# Fitting a minibinder to a Methylophaga exonuclease domain

The chemical problem at this site was that acidic side chains lay close to aromatic and aliphatic ones. A binder had to cover the oily patches without stranding charged groups away from water and without a partner. The target was an exonuclease domain-containing protein from Methylophaga, possibly just one domain of it, and the binder was a helical miniprotein of 80 residues.

Target sequence: MSQLPIFLDFEASSLSYKSHPIEVAWSDTTGKIVSFLIKPEPSWTDWDEYAEKSIHLISREKLINEGFPAGMVIEKMTQALNDSKVYTSDASFDSMWCQKLFDCDPISKSLPFQFGDFHSLLENHFGVEGMPSKSTMLITQKRVRKDIGMRHRAAADVQYLRDLYISLISGY

Starting binder: MSEKEKYKAITAKLPKSPNALMELFRKAGSGKELLELIKKNFSLEEFFDFIEEFAYWFGKRGGTPYRYLLAIAEKYKEEE

Folding the sequences together gives this model.
Amino acid sequence: MSQLPIFLDFEASSLSYKSHPIEVAWSDTTGKIVSFLIKPEPSWTDWDEYAEKSIHLISREKLINEGFPAGMVIEKMTQALNDSKVYTSDASFDSMWCQKLFDCDPISKSLPFQFGDFHSLLENHFGVEGMPSKSTMLITQKRVRKDIGMRHRAAADVQYLRDLYISLISGY
Amino acid sequence: MSEKEKYKAITAKLPKSPNALMELFRKAGSGKELLELIKKNFSLEEFFDFIEEFAYWFGKRGGTPYRYLLAIAEKYKEEE
């Protein structure tokens, strides 16, 4: 019963409603992390230079050349995450990008799993009034961030959430 | 000032709820448009305060939206 929550992160072309996913990563219940660059669909034309230059550092050419077809990514996610609760830093954004990806499925457009916010996961564990103090959160966040290093890609964001969660529930 | 009061003061300059604020970010069509929206509604100091309070209390330092906001803040700083 010592299973970890499933953590997930998307990288995207922008924050706008026109955005599309460019990378996904998740951790399984053992803590193993997988990631996939996502080849752009022809209709996915949104591209924000601020995001490329400052946030994800992934060129559109890299996505075209190295990305996995959306159908393959959908299959991998469905196989790994079916009937799961999946935790992200902001479910409203990640669910939007996830739905954009799954809209490419010719058969079913329904997500086979549910999103939850990382914050809600902590509240469920500690209770609202038992949440760690600001100083405890800051110290723990700094320690986990130092251990991971650069935070440009989806796998690193997943690793951060996983390691932060472990640190907080273990009493750091 | 309590952390909840500081958060309320910062968000009073934009739509009334965290969800409405995130919708505002989605309605910006690009980082450039988001930067202009932020400059219109926040001083640089106020925007950094907003990001720090949000990240500290909710553990959101690692997500794509958080990193996007940091990039916008750095661009705002460069233009000051």
């Amino acid at each position: 019963m010592s299973q970890l929550p499933i953590f997930l992160d998307f990288e995207a072309s922008s924050l706008s409603y026109k955005s599309h996913p460019i990378e996904v990563a998740w951790s399984d219940t053992t803590g193993k992390i997988v990631s996939f660059l996502i080849k752009p669909e022809p209709s996915w034309t949104d591209w924000d230079e601020y995001a490329e230059k400052s946030i994800h550092l992934i060129s559109r050419e890299k996505l075209i050349n190295e990305g996995f077809p959306a159908g393959m990514v959908i299959e991998k996610m469905t196989q790994a995450l079916n009937d799961s609760k999946v935790y992200t830093s902001d479910a409203s954004f990640d669910s939007m990008w996830c739905q954009k990806l799954f809209d490419c499925d010719p058969i079913s457009k329904s997500l086979p799993f549910q999103f939850g916010d990382f914050h809600s996961l902590l509240e469920n564990h500690f209770g609202v009034e038992g949440m760690p103090s600001k100083s405890t959160m800051l110290i723990t966040q700094k320690r986990v961030r130092k251990d991971i290093g650069m935070r440009h890609r989806a796998a690193a964001d997943v690793q951060y959430l996983r390691d932060l969660y472990i640190s907080l529930i273990s009493g750091y | 000032m309590s952390e909840k009061e500081k958060y309320k003061a910062i968000t009073a300059k934009l739509p009334k709820s965290p969800n409405a604020l995130m919708e505002l970010f989605r309605k910006a069509g690009s980082g450039k448009e988001l930067l202009e929206l932020i400059k219109k509604n926040f001083s640089l100091e106020e925007f950094f305060d907003f990001i720090e309070e949000f990240a500290y209390w909710f553990g959101k330092r690692g997500g794509t939206p958080y990193r996007y906001l940091l990039a916008i803040a750095e661009k705002y700083k460069e233009e000051e």

All structures here were computed, and every statement about binding is a prediction from those models, with nothing measured.

At the start, binder helix 2 lay against the target's Y17 and F93, helix 4 reached its K134, and helix 5 ran past its E11, D157, I55 and Y50. Each trial mutated the working design, meaning the best sequence so far, and was judged against it. Mutations always refer to binder residues.

## 1. A71D

A71D, in helix 5, ranked higher and became the working design. The alanine had only touched the target's I55. Aspartate kept that contact, leaned against the target's Y50 and hydrogen-bonded to it. Tyrosine offers a polar hydroxyl beside its ring, so a short carboxylate plausibly suited this spot. The binder's K75 also gained a hydrogen bond to the target's S54, although the binder's Y68 lost one to the target's D48.

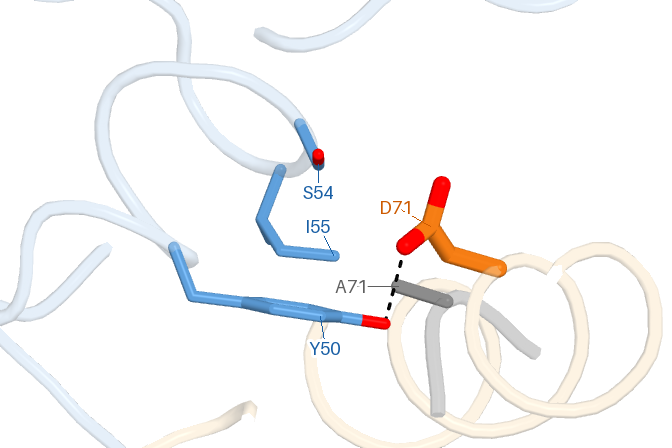
A71D beside target Y50, S54 and I55, with the old side chain in gray, the new one in orange and target residues in blue. Only one of the repeated predictions is pictured each time, with dashes for its possible hydrogen bonds; the text follows the consensus of the predictions, so the two can differ.

## 2. F25A

Predicted binding was stronger with F25A, in helix 2, and the mutation was kept. Phenylalanine had rested on the target's L15 and F93, whereas alanine reached only L15. Elsewhere, the backbone of the binder's I72 gained a hydrogen bond to the target's Y50. Removing the ring may have let the helices settle more comfortably, but the local contacts alone did not explain the gain.

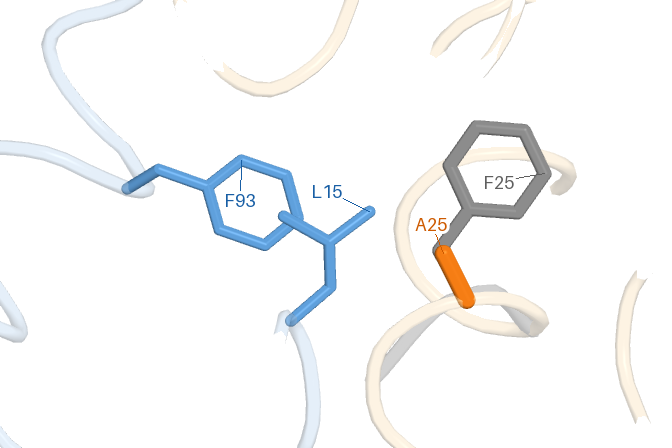
F25A with target L15 and F93.

## 3. F48A/R61Q/P65L

F48A/R61Q/P65L ranked higher, and all three mutations were carried forward. Binder position 48, in helix 4, had no lasting target contact in either form. In the following loop, R61 had hydrogen-bonded to the target's Q141 but sat near the like charge of its K142. Neutral glutamine removed that pairing and lay against the target's Q141 and Y160.

In helix 5, leucine covered the same target residues as proline had, L15 and F93. Less charge repulsion and a better hydrophobic fit were both reasonable explanations, but no single mutation could be credited.

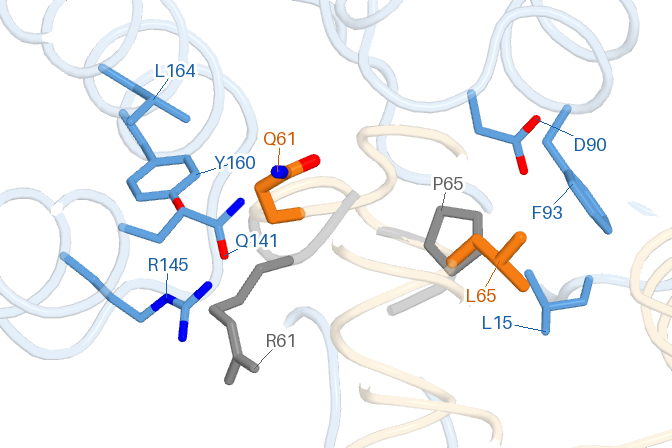
R61Q and P65L among target L15, D90, F93, Q141 and Y160.

## 4. R26F/W57Y/K75R

R26F/W57Y/K75R was predicted to weaken binding and was discarded. In helix 2, R26 had hydrogen-bonded to the target's S92 and, backbone to backbone, to its Y17. Phenylalanine spread across the target's L15, S16, Y17, F93 and M96 but made neither bond.

In helix 4, Y57 lost the backbone hydrogen bond that W57 had made to the target's H119, while in helix 5, R75 reproduced lysine's contacts with the target's Y50 and S54. The lost polar contacts were suspects, though this trial could not apportion blame.

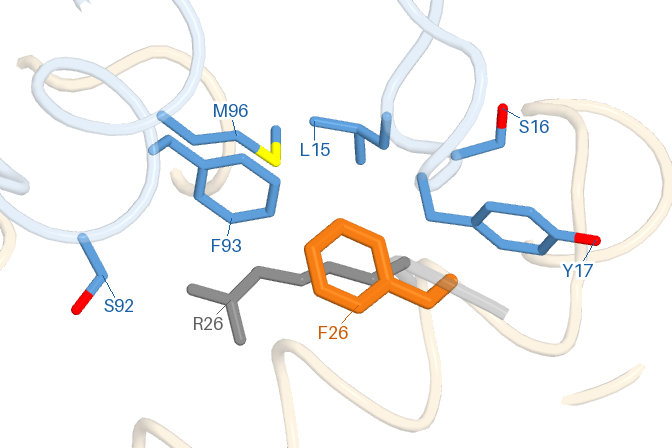
R26F with target L15, S16, Y17, S92, F93 and M96.

## 5. S30F

S30F ranked far lower and was dropped. The serine, in the loop between binder helices 2 and 3, had only grazed the target's D48. The variant could not be placed on the target with confidence, so its contacts were unknown. A large ring may have crowded the loop or disturbed its turn.

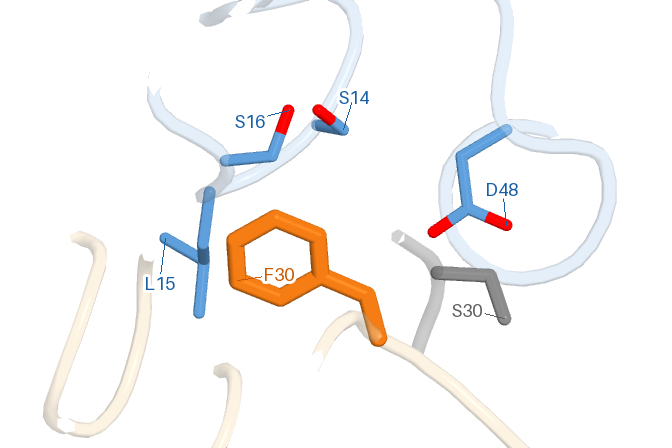
S30F, with the variant laid onto the earlier design's pose, near target S14, L15, S16 and D48.

## 6. A25V/Q61N/G63Y

With A25V/Q61N/G63Y, predicted binding was far weaker, and the working design stood. Again no reliable binding geometry emerged. Previously, A25 had touched the target's L15, Q61 had met its Q141 and Y160, and the loop residue G63 had skimmed its D9, S89 and D157. Putting tyrosine where glycine approached those acidic groups could have caused crowding, but the branched valine or shorter asparagine might also have contributed.

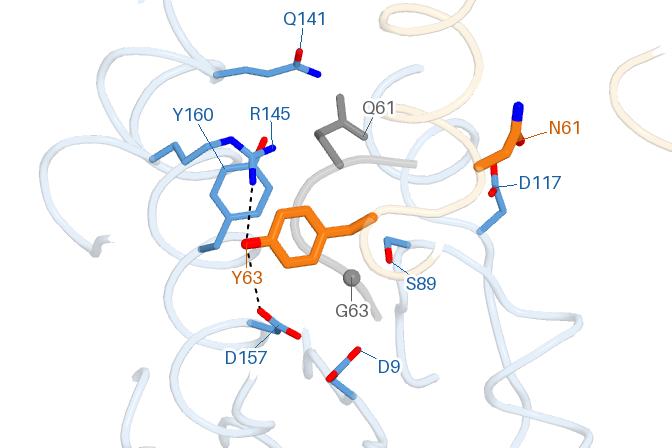
G63Y and Q61N near target D9, S89, Q141, D157 and Y160.

## 7. R26F

R26F on its own ranked lower and was not kept. As in trial 4, the ring covered more of the target around L15, Y17, F93 and M96 while the hydrogen bonds to Y17 and S92 disappeared. The binder's T64 also lost its bond to the target's E11.

This mutation was therefore enough to lower the ranking, even though the binder's N19 picked up a bond to the target's S92. Arginine probably fitted better because its long stem could lie against aromatic rings while its tip donated hydrogen bonds.

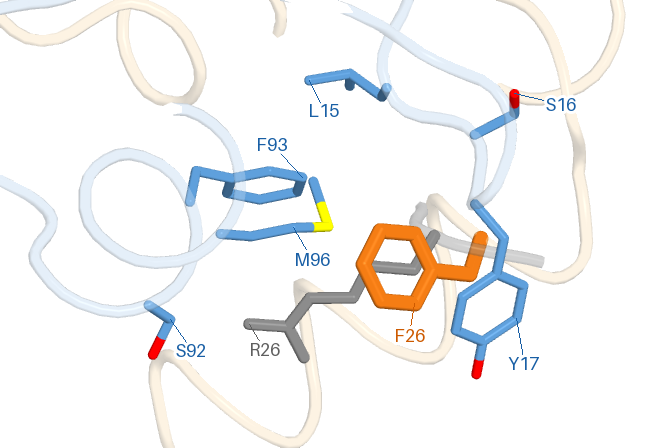
The single mutation R26F against target L15, S16, Y17, S92, F93 and M96.

## 8. A25G/K60R/D71G

A25G/K60R/D71G was predicted to weaken binding sharply and was set aside. G25 only brushed the target's L15 and S16. G71 made a backbone hydrogen bond to the target's Y50 but lacked aspartate's side-chain contact with Y50 and I55. In the loop, R60 traded lysine's salt bridge with the target's D90 for a hydrogen bond to its S89 backbone.

Glycine also tends to destabilize helices, so the cost may have involved both the fold and the interface.

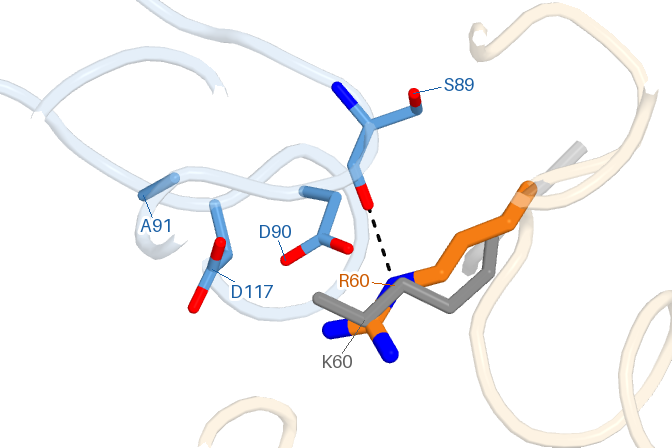
K60R beside target S89, D90, A91 and D117.

## 9. F58M

The ranking was about the same with F58M, in helix 4, so phenylalanine stayed. It had been only marginally in touch with the target's S89 and H119, and methionine made no persistent contact. Exchanging hydrophobic side chains at this fringe apparently mattered little.

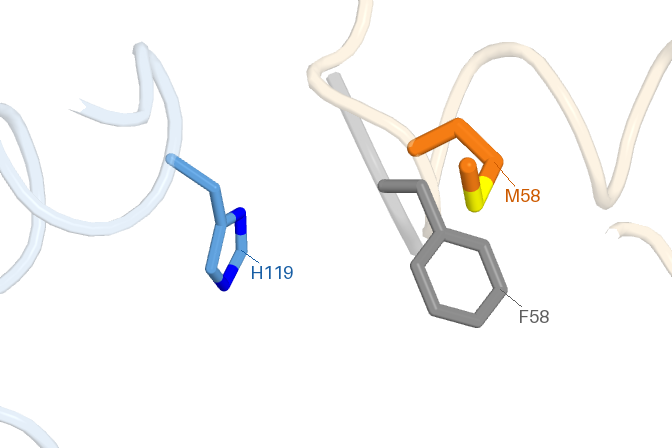
F58M near target H119.

## 10. S2N

S2N left predicted binding essentially unchanged and was not adopted. The serine, at the binder's N terminus, had made glancing contact with the target's V128, and asparagine found no regular partner. Both are small and polar, which fitted the neutral result.

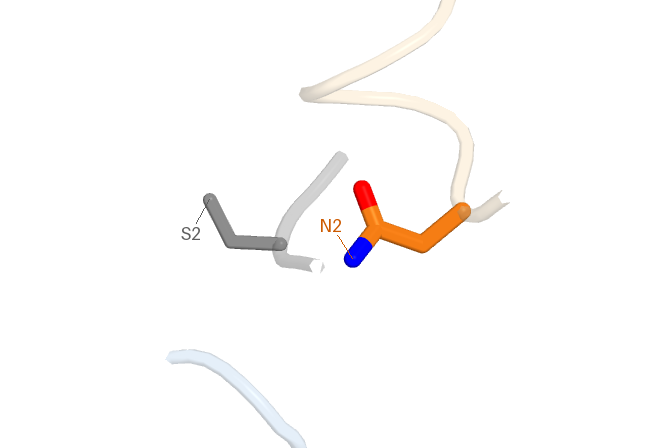
S2N, with the old binder laid onto the new pose and no target residue close enough to draw.

## 11. R26F/E52A/K60R

R26F/E52A/K60R ranked lower and was rejected. F26 again gave up the hydrogen bonds to the target's Y17 and S92. In helix 4, glutamate had rested on the target's K134 and L138, while alanine scarcely reached L138.

This time R60 formed salt bridges with the target's D90 and D117, but these did not rescue the combination. Since R26F alone had already ranked lower, the effects of the other mutations remained unclear.

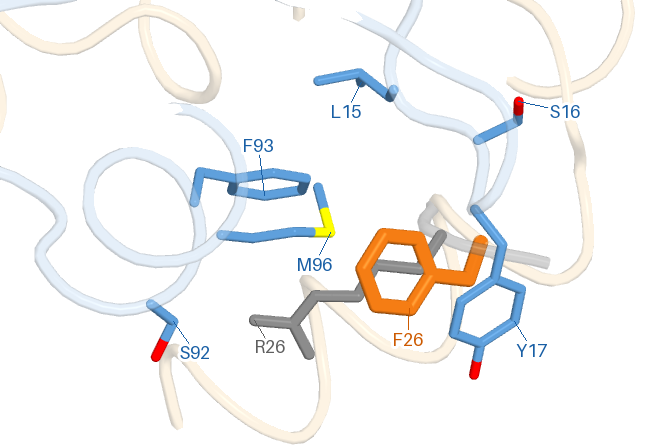
R26F, from the triple mutant, with target L15, S16, Y17, S92, F93 and M96.

## 12. Y66K/R67F

Predicted binding was much weaker for Y66K/R67F, in helix 5, and neither mutation was retained. Y66 had had no stable target contact, and lysine only edged toward the target's Q141 and Y160. R67 had formed salt bridges with the target's E11 and D157 and a hydrogen bond to its I55 backbone. Phenylalanine lay against the target's R145 and D157 with none of those interactions.

Leaving clustered carboxylates without their positive partner was the likeliest cause, although losing Y66 might have affected the binder's own fold.

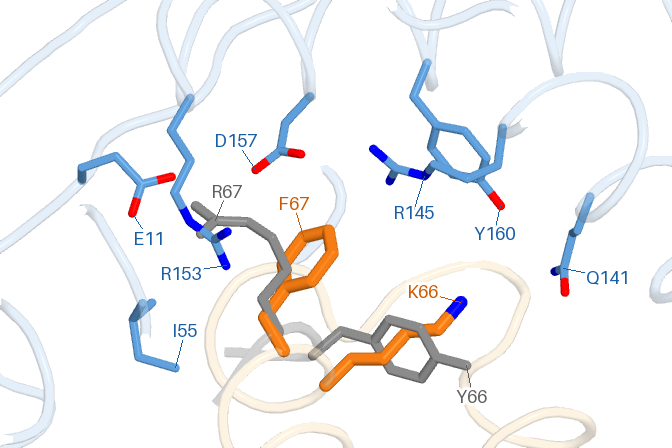
R67F and Y66K near target E11, I55, Q141, R145, D157 and Y160.

## 13. K27Y/L65S

K27Y/L65S ranked lower, leaving the working design as it was. In helix 2, tyrosine rested on the target's Y17 just as lysine had. S65 gained a hydrogen bond to the target's D90 and still touched its F93, but no longer reached L15. Proline and leucine had both spanned that hydrophobic pair, so reduced coverage was a plausible cause, though it was not tested separately.

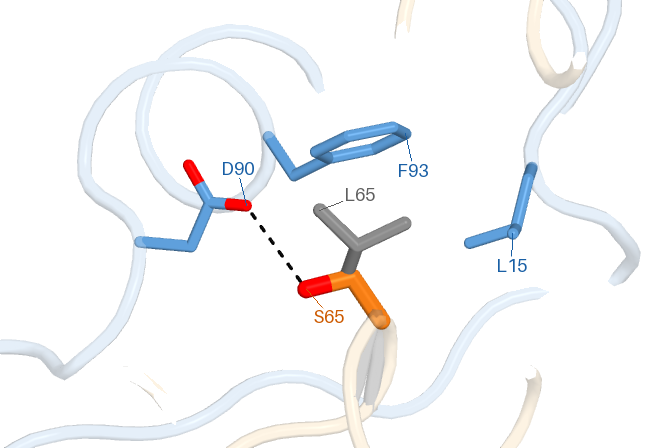
L65S with target L15, D90 and F93.

## 14. T64I/I72V

T64I/I72V, in helix 5, ranked about level with the working design and was not taken forward. Threonine had hydrogen-bonded to the target's E11 and F10 backbone while touching its W97. Isoleucine replaced those bonds with close contact to E11 and I55, keeping W97. V72 made a backbone hydrogen bond to the target's Y50, which I72 had only grazed. The gains may have offset the lost polar bonds.

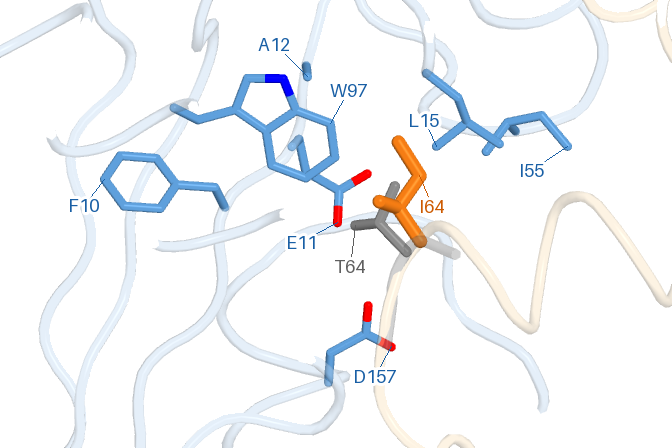
T64I among target F10, E11, I55, W97 and D157.

## 15. K27E/G31A/Y56Q

K27E/G31A/Y56Q ranked far lower and was abandoned. E27 nearly lost touch with the target's Y17. In helix 3, A31 kept the backbone hydrogen bond to the target's D48 and added contact with its Y50.

In helix 4, Y56 had stretched over the target's S133, K134 and M137 and hydrogen-bonded to its P132 backbone, whereas glutamine met only L138. The binder's F58 gained target contacts, suggesting that this helix had shifted. Losing the broad tyrosine ring may have mattered, but so may the charge reversal or the added methyl group.

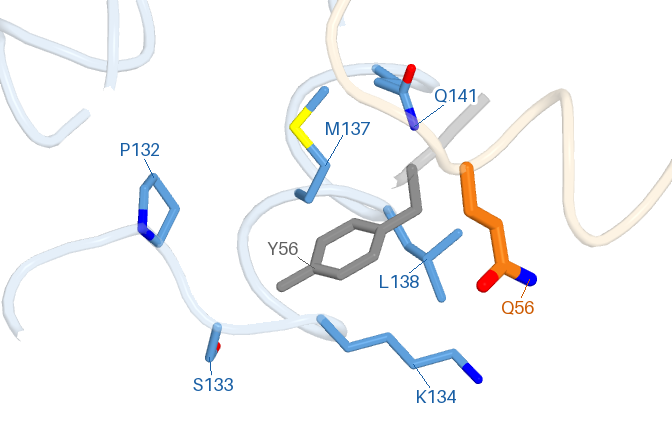
Y56Q beside target P132, S133, K134, M137 and L138.

## 16. W57Y/Y68F

W57Y/Y68F was predicted to strengthen binding and became the working design. Y57 gave up the backbone hydrogen bond to the target's H119, remaining only loosely in touch. In helix 5, Y68 had sat against the target's L15, A51 and I55 without a hydrogen bond. Phenylalanine kept those neighbors and added S14 and Y50.

Removing an unpaired hydroxyl from a largely nonpolar pocket would explain the gain, although Y68F was never isolated. W57Y had also appeared in trial 4, a reminder that a mutation cannot be judged by its combination's result alone.

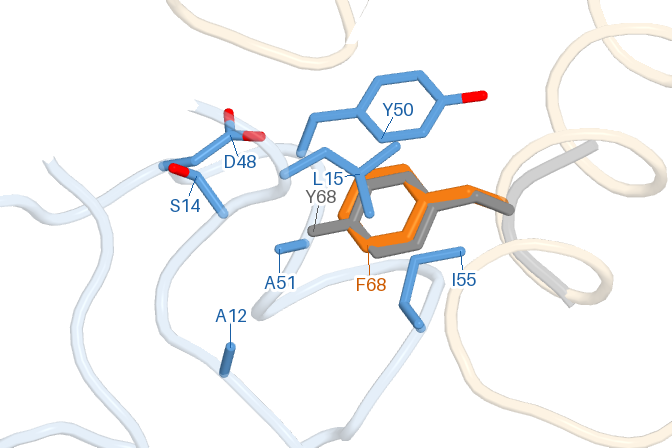
Y68F among target S14, L15, D48, Y50, A51 and I55.

## 17. K8R

K8R, in helix 1, made no appreciable difference to predicted binding, and lysine was retained. Neither side chain had sustained contact with the target, and the swap preserved the positive charge.

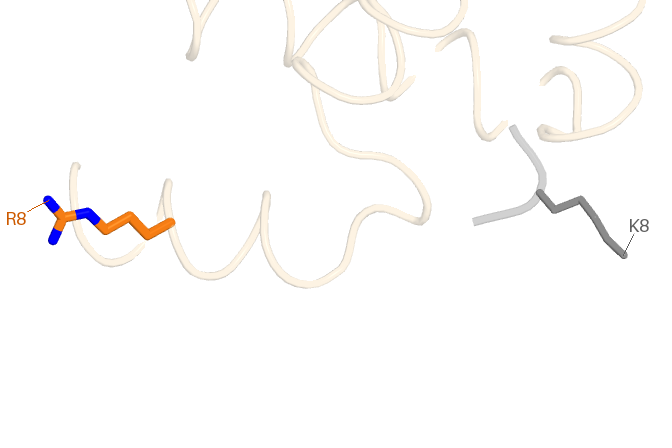
K8R, with the old binder laid onto the new pose and no target residue near enough to show.

## The resulting design

The best design came from trial 16 and carried F25A/F48A/W57Y/R61Q/P65L/Y68F/A71D. It ranked far higher than the starting binder, and its interface was predicted with confidence.

Final binder: MSEKEKYKAITAKLPKSPNALMELARKAGSGKELLELIKKNFSLEEFADFIEEFAYYFGKQGGTLYRFLLDIAEKYKEEE

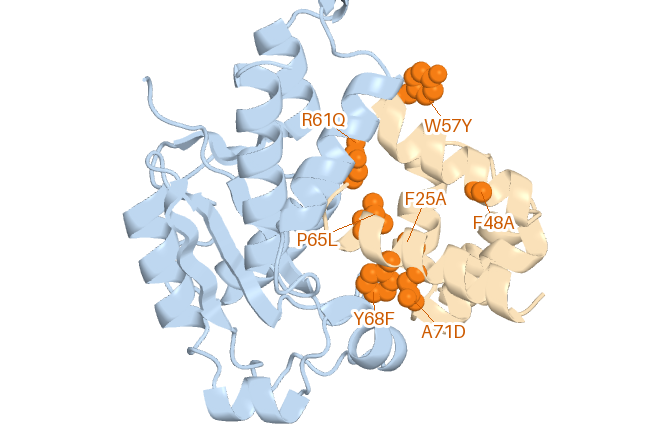
The whole final complex, with the target in pale blue, the binder in pale orange and side chains that differ from the start as orange spheres.

## What this target wants from a binder

The predictions favored a helix 5 that matched the site's mixed chemistry: positive R67 against the target's E11 and D157, nonpolar L65 across its L15 and F93, aromatic F68 among its L15, A51 and I55, and a hydrogen-bonding D71 at its Y50. Binder position 64 tolerated threonine or isoleucine, at least alongside I72V.

On the flanks, the models favored alanine over phenylalanine at binder position 25, and arginine at 26 to combine aromatic contact with hydrogen bonding. With less direct evidence, they supported Y56 over the target's K134 and M137, a positive residue at 60 near its D90, and neutral Q61 by its Q141. The clearest things to avoid were phenylalanine at binder positions 26 and 30. Bulk at 63, glycine at 25 and 71, and loss of the charge at 67 also looked risky, though each was seen only in combination.